Side-chain substitutions in a minibinder against MacB

The target was the macrolide export ATP-binding/permease protein MacB from Bacillota.

Target sequence: MIKLQGINKYYTSGEEKLHALIDVDLEIDKGEFLAIMGPSGSGKSTMIKILGLLDKKFQGNYFLNDKEVKSLSDDLLSNLRNEKIGFVFQDFNLIDRLTIKENIELPMLYSGKGIKETKNKVVELLEKVKLIDKINKYPKQLSGGQQQRISIVRSLVNNPEIIIADEPTGALDSKTSEEIIDIFNELNKEGITIILITHDINIARHAKRIVKIFDGQLKEDKNEV

Starting binder sequence: SEEERNLELFRNLAQFFYRFGGEISEDEADRRIVKKFKSLGLKAGTKAERKRVIREMYRKYFN

In silico complex, binder last:
């Protein structure tokens, strides 16, 4: 599904140049539940942007379903990202002036699809997370755990093959965190590929496979043989 | 003011586009956000104000 070969990323700030990702190789199979672990400053955010097709300014090759993504036009890349990839972030990123329904529908603005096409999907997903009664509420009327469930629903509205979750439980207590992880487990059982980024081993242990990133280098935690 | 609240909403939508949608042209981002404002019955501000907000959000995520 995903193949990274020799990925290198540089950032320039004034006269300083940061080698944020150093010769990174990674293969992710369809339907995997993978955790990427690392401390602050290790390259996690850079990995998220590259894996998520949010940043194509890197050296090396990225294949998504056997297609090299850097060769795609910006329009084709944007369509691929919007159709295949959903995002969940620690800060929920819900817009307070929009209803829950309107927040969930935001990714459809990228695709140009009509709102009617998604009406039943939004209801179905909200029932799945037991928040249908909140459909016309606003984010400030929801708990942090409820807001994160809405963020997950939003990530699903375009029927993605991949969910990239960046510290999805980092703002939640342990009980609420387990509820959120249970949702990811259910989605993975349905065939969705989950890429979970976290610094917390207790969260990462829910993944079937763990890789570590330190100082821009990826190390896989192995010895299953 | 209402104008300030609308510009803040525009900023929030621009942030959403660049955080979740990736590197989108300024003109395309403007068209899609203005379309959303029309659906809400709101005015999105002047083209100069919108352009400034979009450039600010682009730099935040892609600079």
């Amino acid at each position: 599904m995903i193949k990274l070969q020799g990925i290198n990323k540089y950032y320039t700030s004034g006269e300083e140049k940061l080698h944020a990702l150093i010769d990174v190789d990674l293969e992710i199979d369809k339907g995997e539940f993978l955790a990427i672990m690392g401390p602050s400053g290790s390259g996690k955010s850079t990995m998220i942007k590259i894996l998520g097709l949010l940043d194509k300014k890197f050296q090396g090759n990225y294949f998504l379903n056997d297609k090299e993504v850097k060769s795609l036009s910006d329009d084709l890349l944007s369509n691929l990202r919007n159709e295949k990839i959903g995002f969940v972030f620690q800060d929920f990123n819900l817009i307070d002036r929009l209803t829950i329904k309107e927040n969930i529908e935001l990714p459809m603005l990228y695709s140009g699809k009509g709102i009617k096409e998604t009406k039943n999907k939004v209801v179905e997903l909200l029932e799945k997370v037991k928040l249908i009664d909140k459909i016309n509420k606003y984010p400030k009327q929801l708990s942090g755990g409820q807001q994160q469930r809405i963020s997950i629903v939003r990530s699903l509205v375009n029927n993605p093959e991949i969910i990239i979750a960046d510290e999805p439980t980092g703002a939640l207590d342990s009980k609420t965190s387990e509820e959120i992880i249970d949702i990811f487990n259910e989605l993975n059982k349905e065939g969705i590929t989950i890429i979970l980024i976290t610094h917390d081993i207790n969260i990462a242990r829910h993944a079937k496979r763990i890789v570590k990133i330190f100082d821009g280098q990826l190390k896989e935690d192995k010895n299953e043989v | 003011s209402e104008e300030e609240r609308n510009l803040e909403l525009f900023r929030n939508l621009a942030q959403f586009f660049y955080r979740f949608g990736g590197e989108i042209s300024e003109d395309e981002a403007d068209r899609r956000i203005v379309k959303k404002f029309k659906s809400l019955g709101l005015k999105a501000g002047t083209k100069a104000e919108r352009k400034r907000v979009i450039r600010e959000m682009y730099r935040k995520y892609f600079n």

All structures and binding outcomes here were computed predictions, and none was measured in an assay.

The first candidate was N12L+G22Q. N12, in the binder's first helix, rested against target I95, while G22, in the following loop, grazed target L54 and R81. The pair was predicted to make a far looser binder than the starting design, with no reliable placement on the target. Glycine permits turns that other residues resist, so the loop may have been strained, though either substitution could have been responsible.

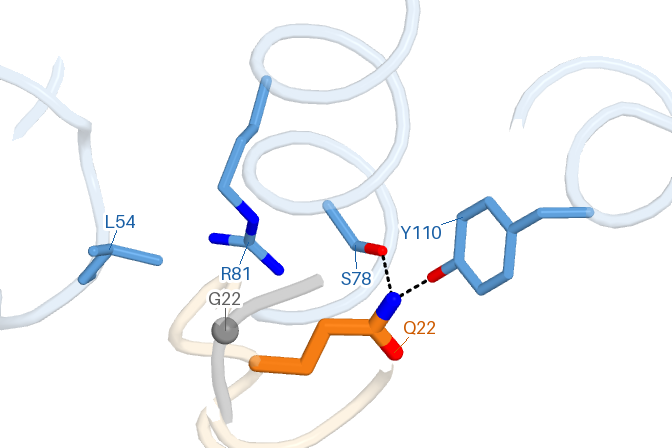
G22Q near target L54, S78, R81 and Y110, with the old residue in gray, the new one in orange and target residues in blue. Throughout, dashed lines are the polar contacts of just the one model drawn; some don't hold up in repeat predictions, and the text doesn't count them.

G21A+R32M changed the glycine ending the first helix, which made a backbone hydrogen bond to target R81, and an arginine in the second helix, which touched target Y110 and hydrogen-bonded to the backbone of target L109 and Y110. When the pair was modeled, the complex was destabilized. A21 kept its bond, both new residues touched target Y110, and binder L13, F17 and R19 gained contacts, but M32 made no hydrogen bonds. Even a methyl group at 21 may have crowded the helix end, although the contacts did not settle the cause.

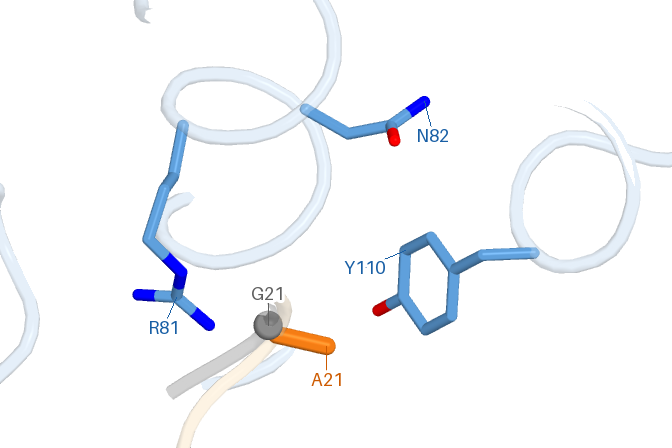
G21A beside target R81, N82 and Y110.

In N12T+Y61F, the original asparagine lay against target I95, and the tyrosine, in the third helix, brushed target K49. The prediction suggested less potent binding, and the binder's position was uncertain. Threonine branches close to the backbone and tends to suit helices poorly, which may have contributed.

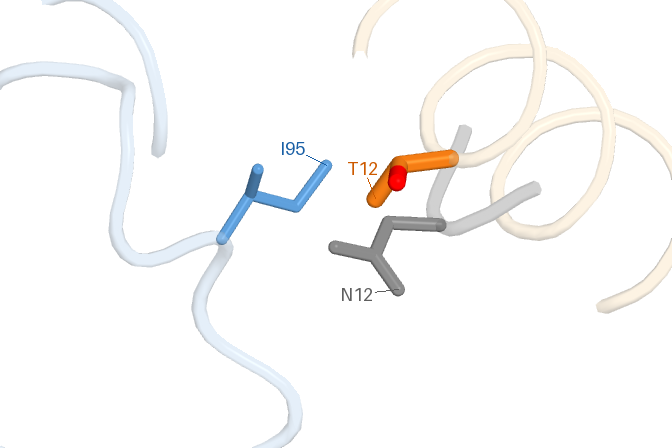
N12T beside target I95.

N6S+K36D replaced an asparagine that hydrogen-bonded to target R97 and a lysine that leaned on target L109. Predicted affinity worsened sharply, and no dependable bound arrangement emerged. Serine may have been too short for that hydrogen bond, while aspartate lacked lysine's long hydrocarbon stem and could have been repelled by nearby target E102.

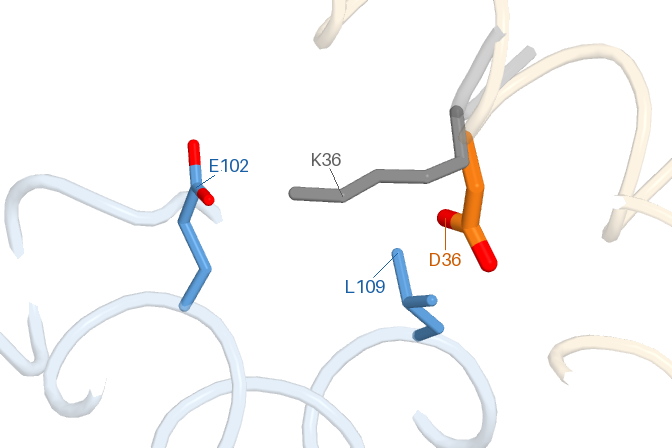
K36D near target E102 and L109, with the variant laid onto the earlier design's pose.

L13Y+F62L altered a leucine in contact with target I95 and a phenylalanine that skimmed target L54. The model indicated a much weaker interface and could not place the binder with confidence. A bulky tyrosine with a polar tip plausibly fitted badly among the target's aliphatic side chains, though F62L was not tested separately.

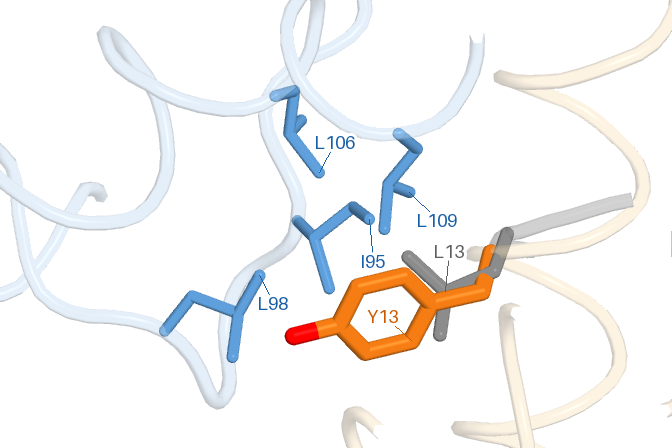
L13Y among target I95, L98, L106 and L109.

Q15N shortened a first-helix side chain that only just reached target N93. It was predicted to make the binder neither tighter nor looser, so the starting sequence remained the best design so far. N15 made the same glancing contact, suggesting that little depended on its length.

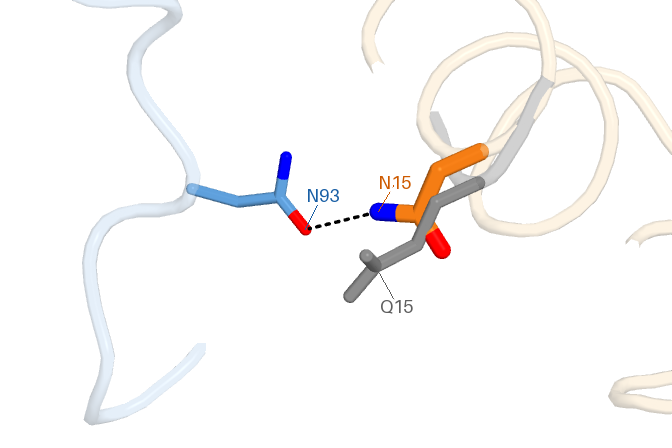
Q15N beside target N93.

G45P changed a binder loop residue with no persistent target contact. When it was modeled, the complex was stabilized, and this candidate became the best design so far. P45 also made no lasting contact, so the interface did not explain the gain. Proline restricts backbone motion and may have helped hold the helices in place. All later candidates carried it.

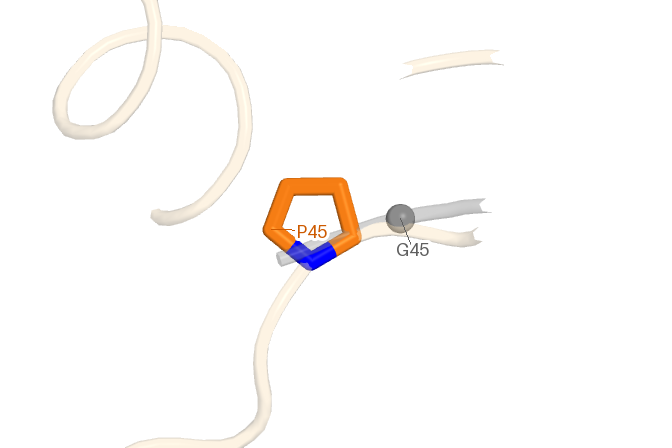
G45P, with no target residue close enough to be drawn.

I33E+L40H changed the second helix, where I33 lightly touched target L109 and L40 sat against target E102. The prediction pointed to far less potent binding than that of the best design so far, with no trustworthy pose. Putting charged or polar groups in place of these hydrophobic side chains may have disturbed both the binder's own packing and its contact surface.

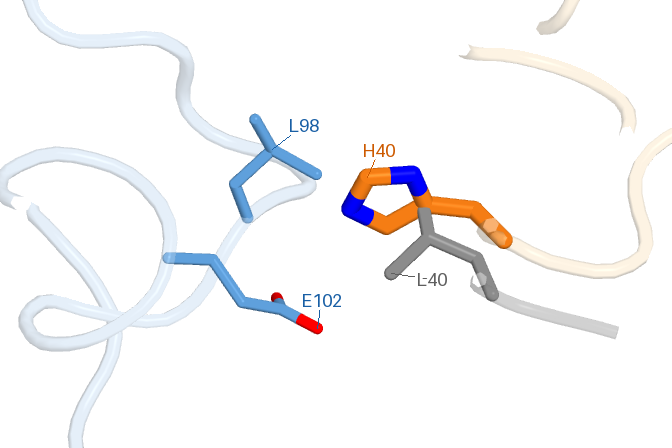
L40H near target L98 and E102.

G21A+L40N revisited the glycine bonded to target R81 and the leucine against target E102. Computed affinity fell steeply. A21 kept its backbone bond and added another to target S78, whereas N40 scarcely reached target E102. The extra bond apparently could not offset lost leucine packing, a less accommodating helix end, or both.

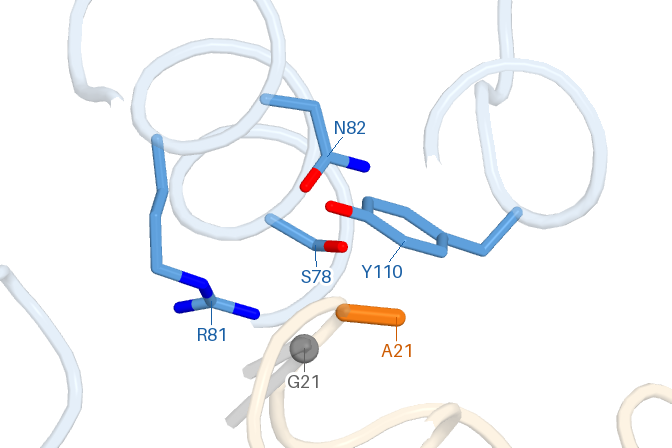
G21A with target S78, R81, N82 and Y110.

In R5V+F17I, the arginine had made a backbone hydrogen bond to target R97 while holding a like charge near it, and the phenylalanine had touched target L109 and Y110. The model left interface strength about the same, and the pair was not adopted. V5 lay against target R97 and I17 retained target L109, but binder E2 lost its salt bridge to target R97 and binder L9 lost contact with that residue. Relief of charge repulsion may have balanced these losses.

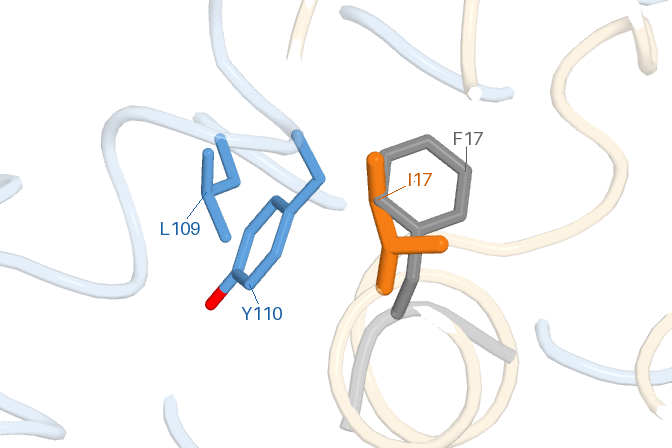
F17I beside target L109 and Y110.

L9P+F17D replaced a leucine nestled against target R97 and L98, along with the ring against target L109 and Y110. The result was predicted to be a far looser binder, with no settled placement. Proline probably disrupted the first helix, and aspartate would have been costly to bury against a nonpolar patch.

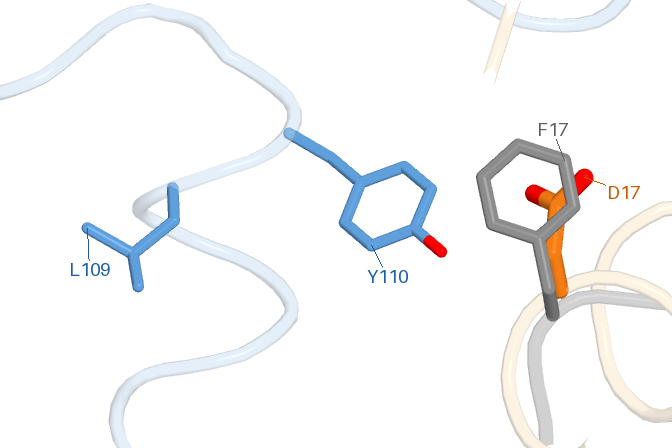
F17D beside target L109 and Y110.

R19H+R32I exchanged two arginines. R19 touched target F89 and formed a salt bridge with target D91, while R32 contacted target L109 and Y110 and bonded to the latter's backbone. When the pair was modeled, the stability of the complex was essentially unaffected, and the arginines stayed. H19 still met target F89 and I32 still met target L109, but the polar bonds were gone. Packing may therefore have mattered more than those bonds, which must compete with water.

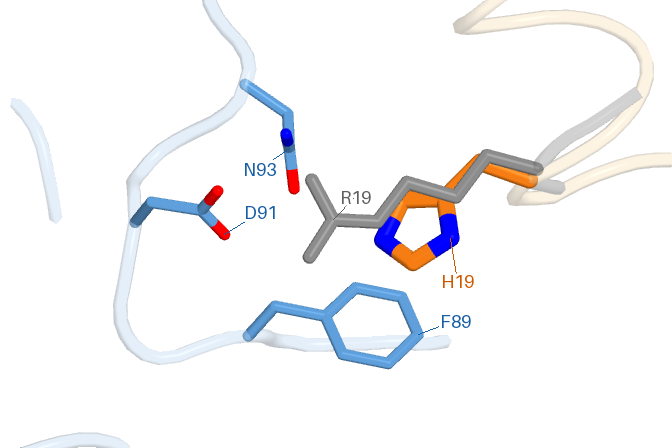
R19H near target F89, D91 and N93.

L9A+F20L trimmed the leucine against target R97 and L98 and the ring lodged among target F87, F89, N93 and Y110. The prediction suggested much less potent binding. A9 lost target L98, and L20 kept only target F87 from its pocket, while adding a backbone bond to target R81. Binder R5 also lost its bond to target R97, and binder R32 its packing against target Y110. The smaller side chains probably left hydrophobic surfaces poorly covered.

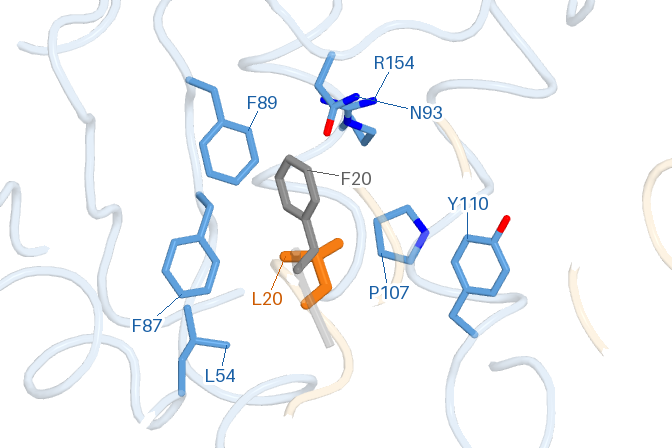
F20L among target L54, F87, F89, N93, P107, Y110 and R154.

N12Y+E23H changed the asparagine against target I95 and a loop glutamate that formed a salt bridge with target K57 but lay near the negatively charged target D74. Predicted affinity worsened greatly, and the bound geometry was too uncertain to interpret. Every candidate that altered N12 had fared poorly, hinting at a preference for asparagine, but each had carried a second substitution.

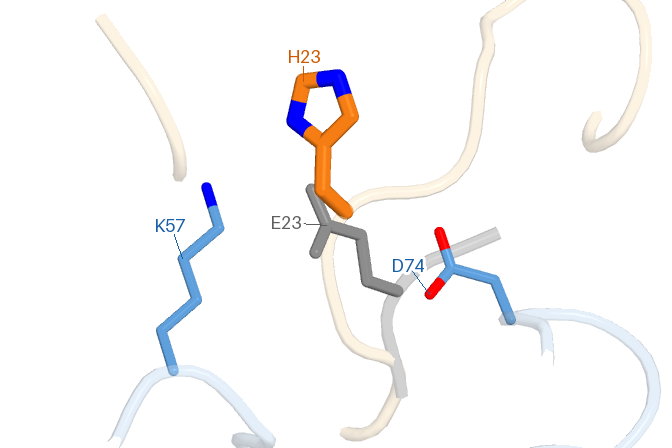
E23H near target K57 and D74.

In F16V+G21E, the phenylalanine had pressed against target L106, Y110 and R154, and the glycine had bonded to target R81. The model indicated a greatly weakened interface. V16 touched target I95 instead of the former partners. E21 kept the backbone bond and added a salt bridge to target R81, hydrogen bonds to target S78 and N82, and contact with target Y110. Binder L13, R19 and F20 gained contacts too. These additions apparently could not repay the cost of removing the ring, crowding the helix end, or both.

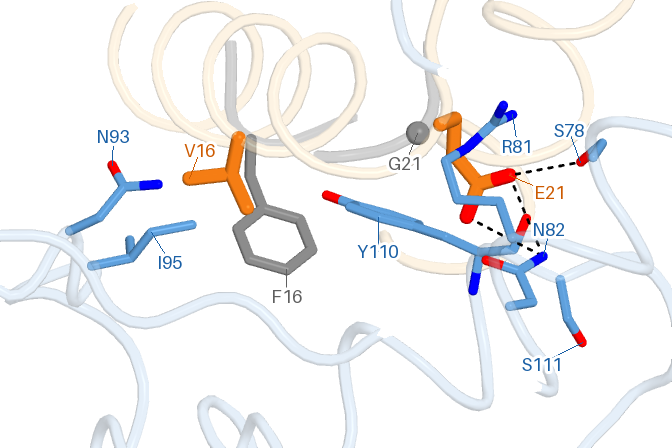
G21E+F16V with target S78, R81, N82, N93, I95, Y110 and S111.

Q15N+E23K changed a glutamine that now had no steady target contact and reversed the charge of the glutamate near target K57 and D74. The pair was predicted to make a tighter binder, and both were carried into the new best design so far. N15 brushed target N93, K23 lay against target D74 despite the like charge of target K57 nearby, and binder G21 gained a backbone bond to target S78. Since Q15N alone had been neutral in the starting design, E23K was the likelier contributor, perhaps because it removed repulsion from target D74.

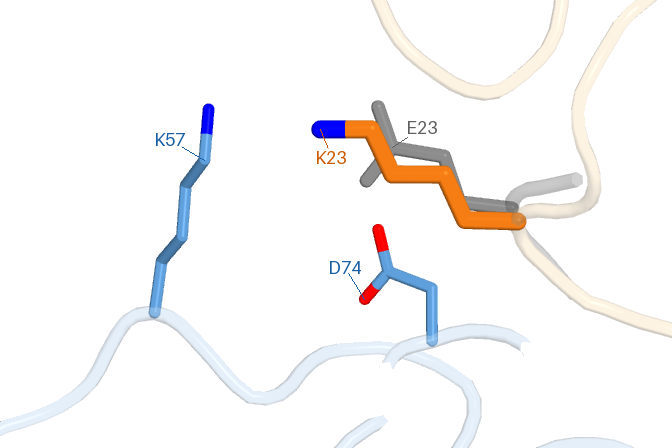
E23K near target K57 and D74.

F17I+I24M replaced the ring against target L109 and Y110 and a loop isoleucine against target S78. When the pair was modeled, the complex was stabilized relative to the best design so far, and both were kept. I17 held target L109, while M24 reached target Y110. Binder L13 gained contact with target L109, binder F20 with target R154, and binder R19 hydrogen-bonded to target N93. Binder G21 lost its bond to target S78, and binder K23 its contact with target D74. Flexible methionine may have covered surface vacated by the ring, though neither substitution was tested alone.

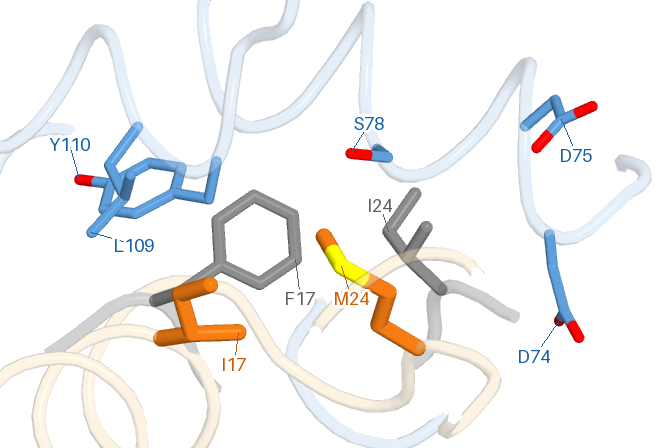
F17I+I24M with target D74, D75, S78, L109 and Y110.

The best design overall carried Q15N+F17I+E23K+I24M+G45P. It had a confidently modeled interface and ranked far above the start in predicted binding.

Final binder sequence: SEEERNLELFRNLANFIYRFGGKMSEDEADRRIVKKFKSLGLKAPTKAERKRVIREMYRKYFN

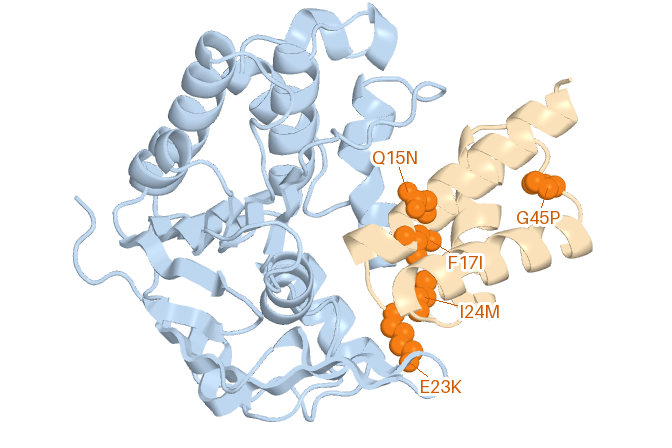
The whole final complex, with the target in pale blue, the binder in pale orange and side chains that differ from the start as orange spheres.

Against MacB, the predictions favored an unbroken first helix with a hydrophobic face. Binder F16 covered target L106, P107, Y110 and R154, and binder F20 filled the neighboring pocket at target F87 and F89. Aliphatic side chains suited binder positions 9, 13 and 17, along target I95, L98 and L109. The best design also retained N12 against target I95, glycine at 21 beside target R81, and polar E2, R5 and N6 around target R97.

Beyond that helix, the predictions favored lysine at binder position 23, methionine at 24 together with isoleucine at 17, proline at 45, and side chains with substantial hydrocarbon surface at 32, 33, 36 and 40. The polar bonds of binder R19 and R32 appeared dispensable when some packing remained. Judging from paired substitutions, the changes to avoid were shrinking F16 or F20, enlarging G21 or L13, replacing N12, putting proline in the first helix, and placing charged or polar groups at hydrophobic contacts, even when new hydrogen bonds formed elsewhere.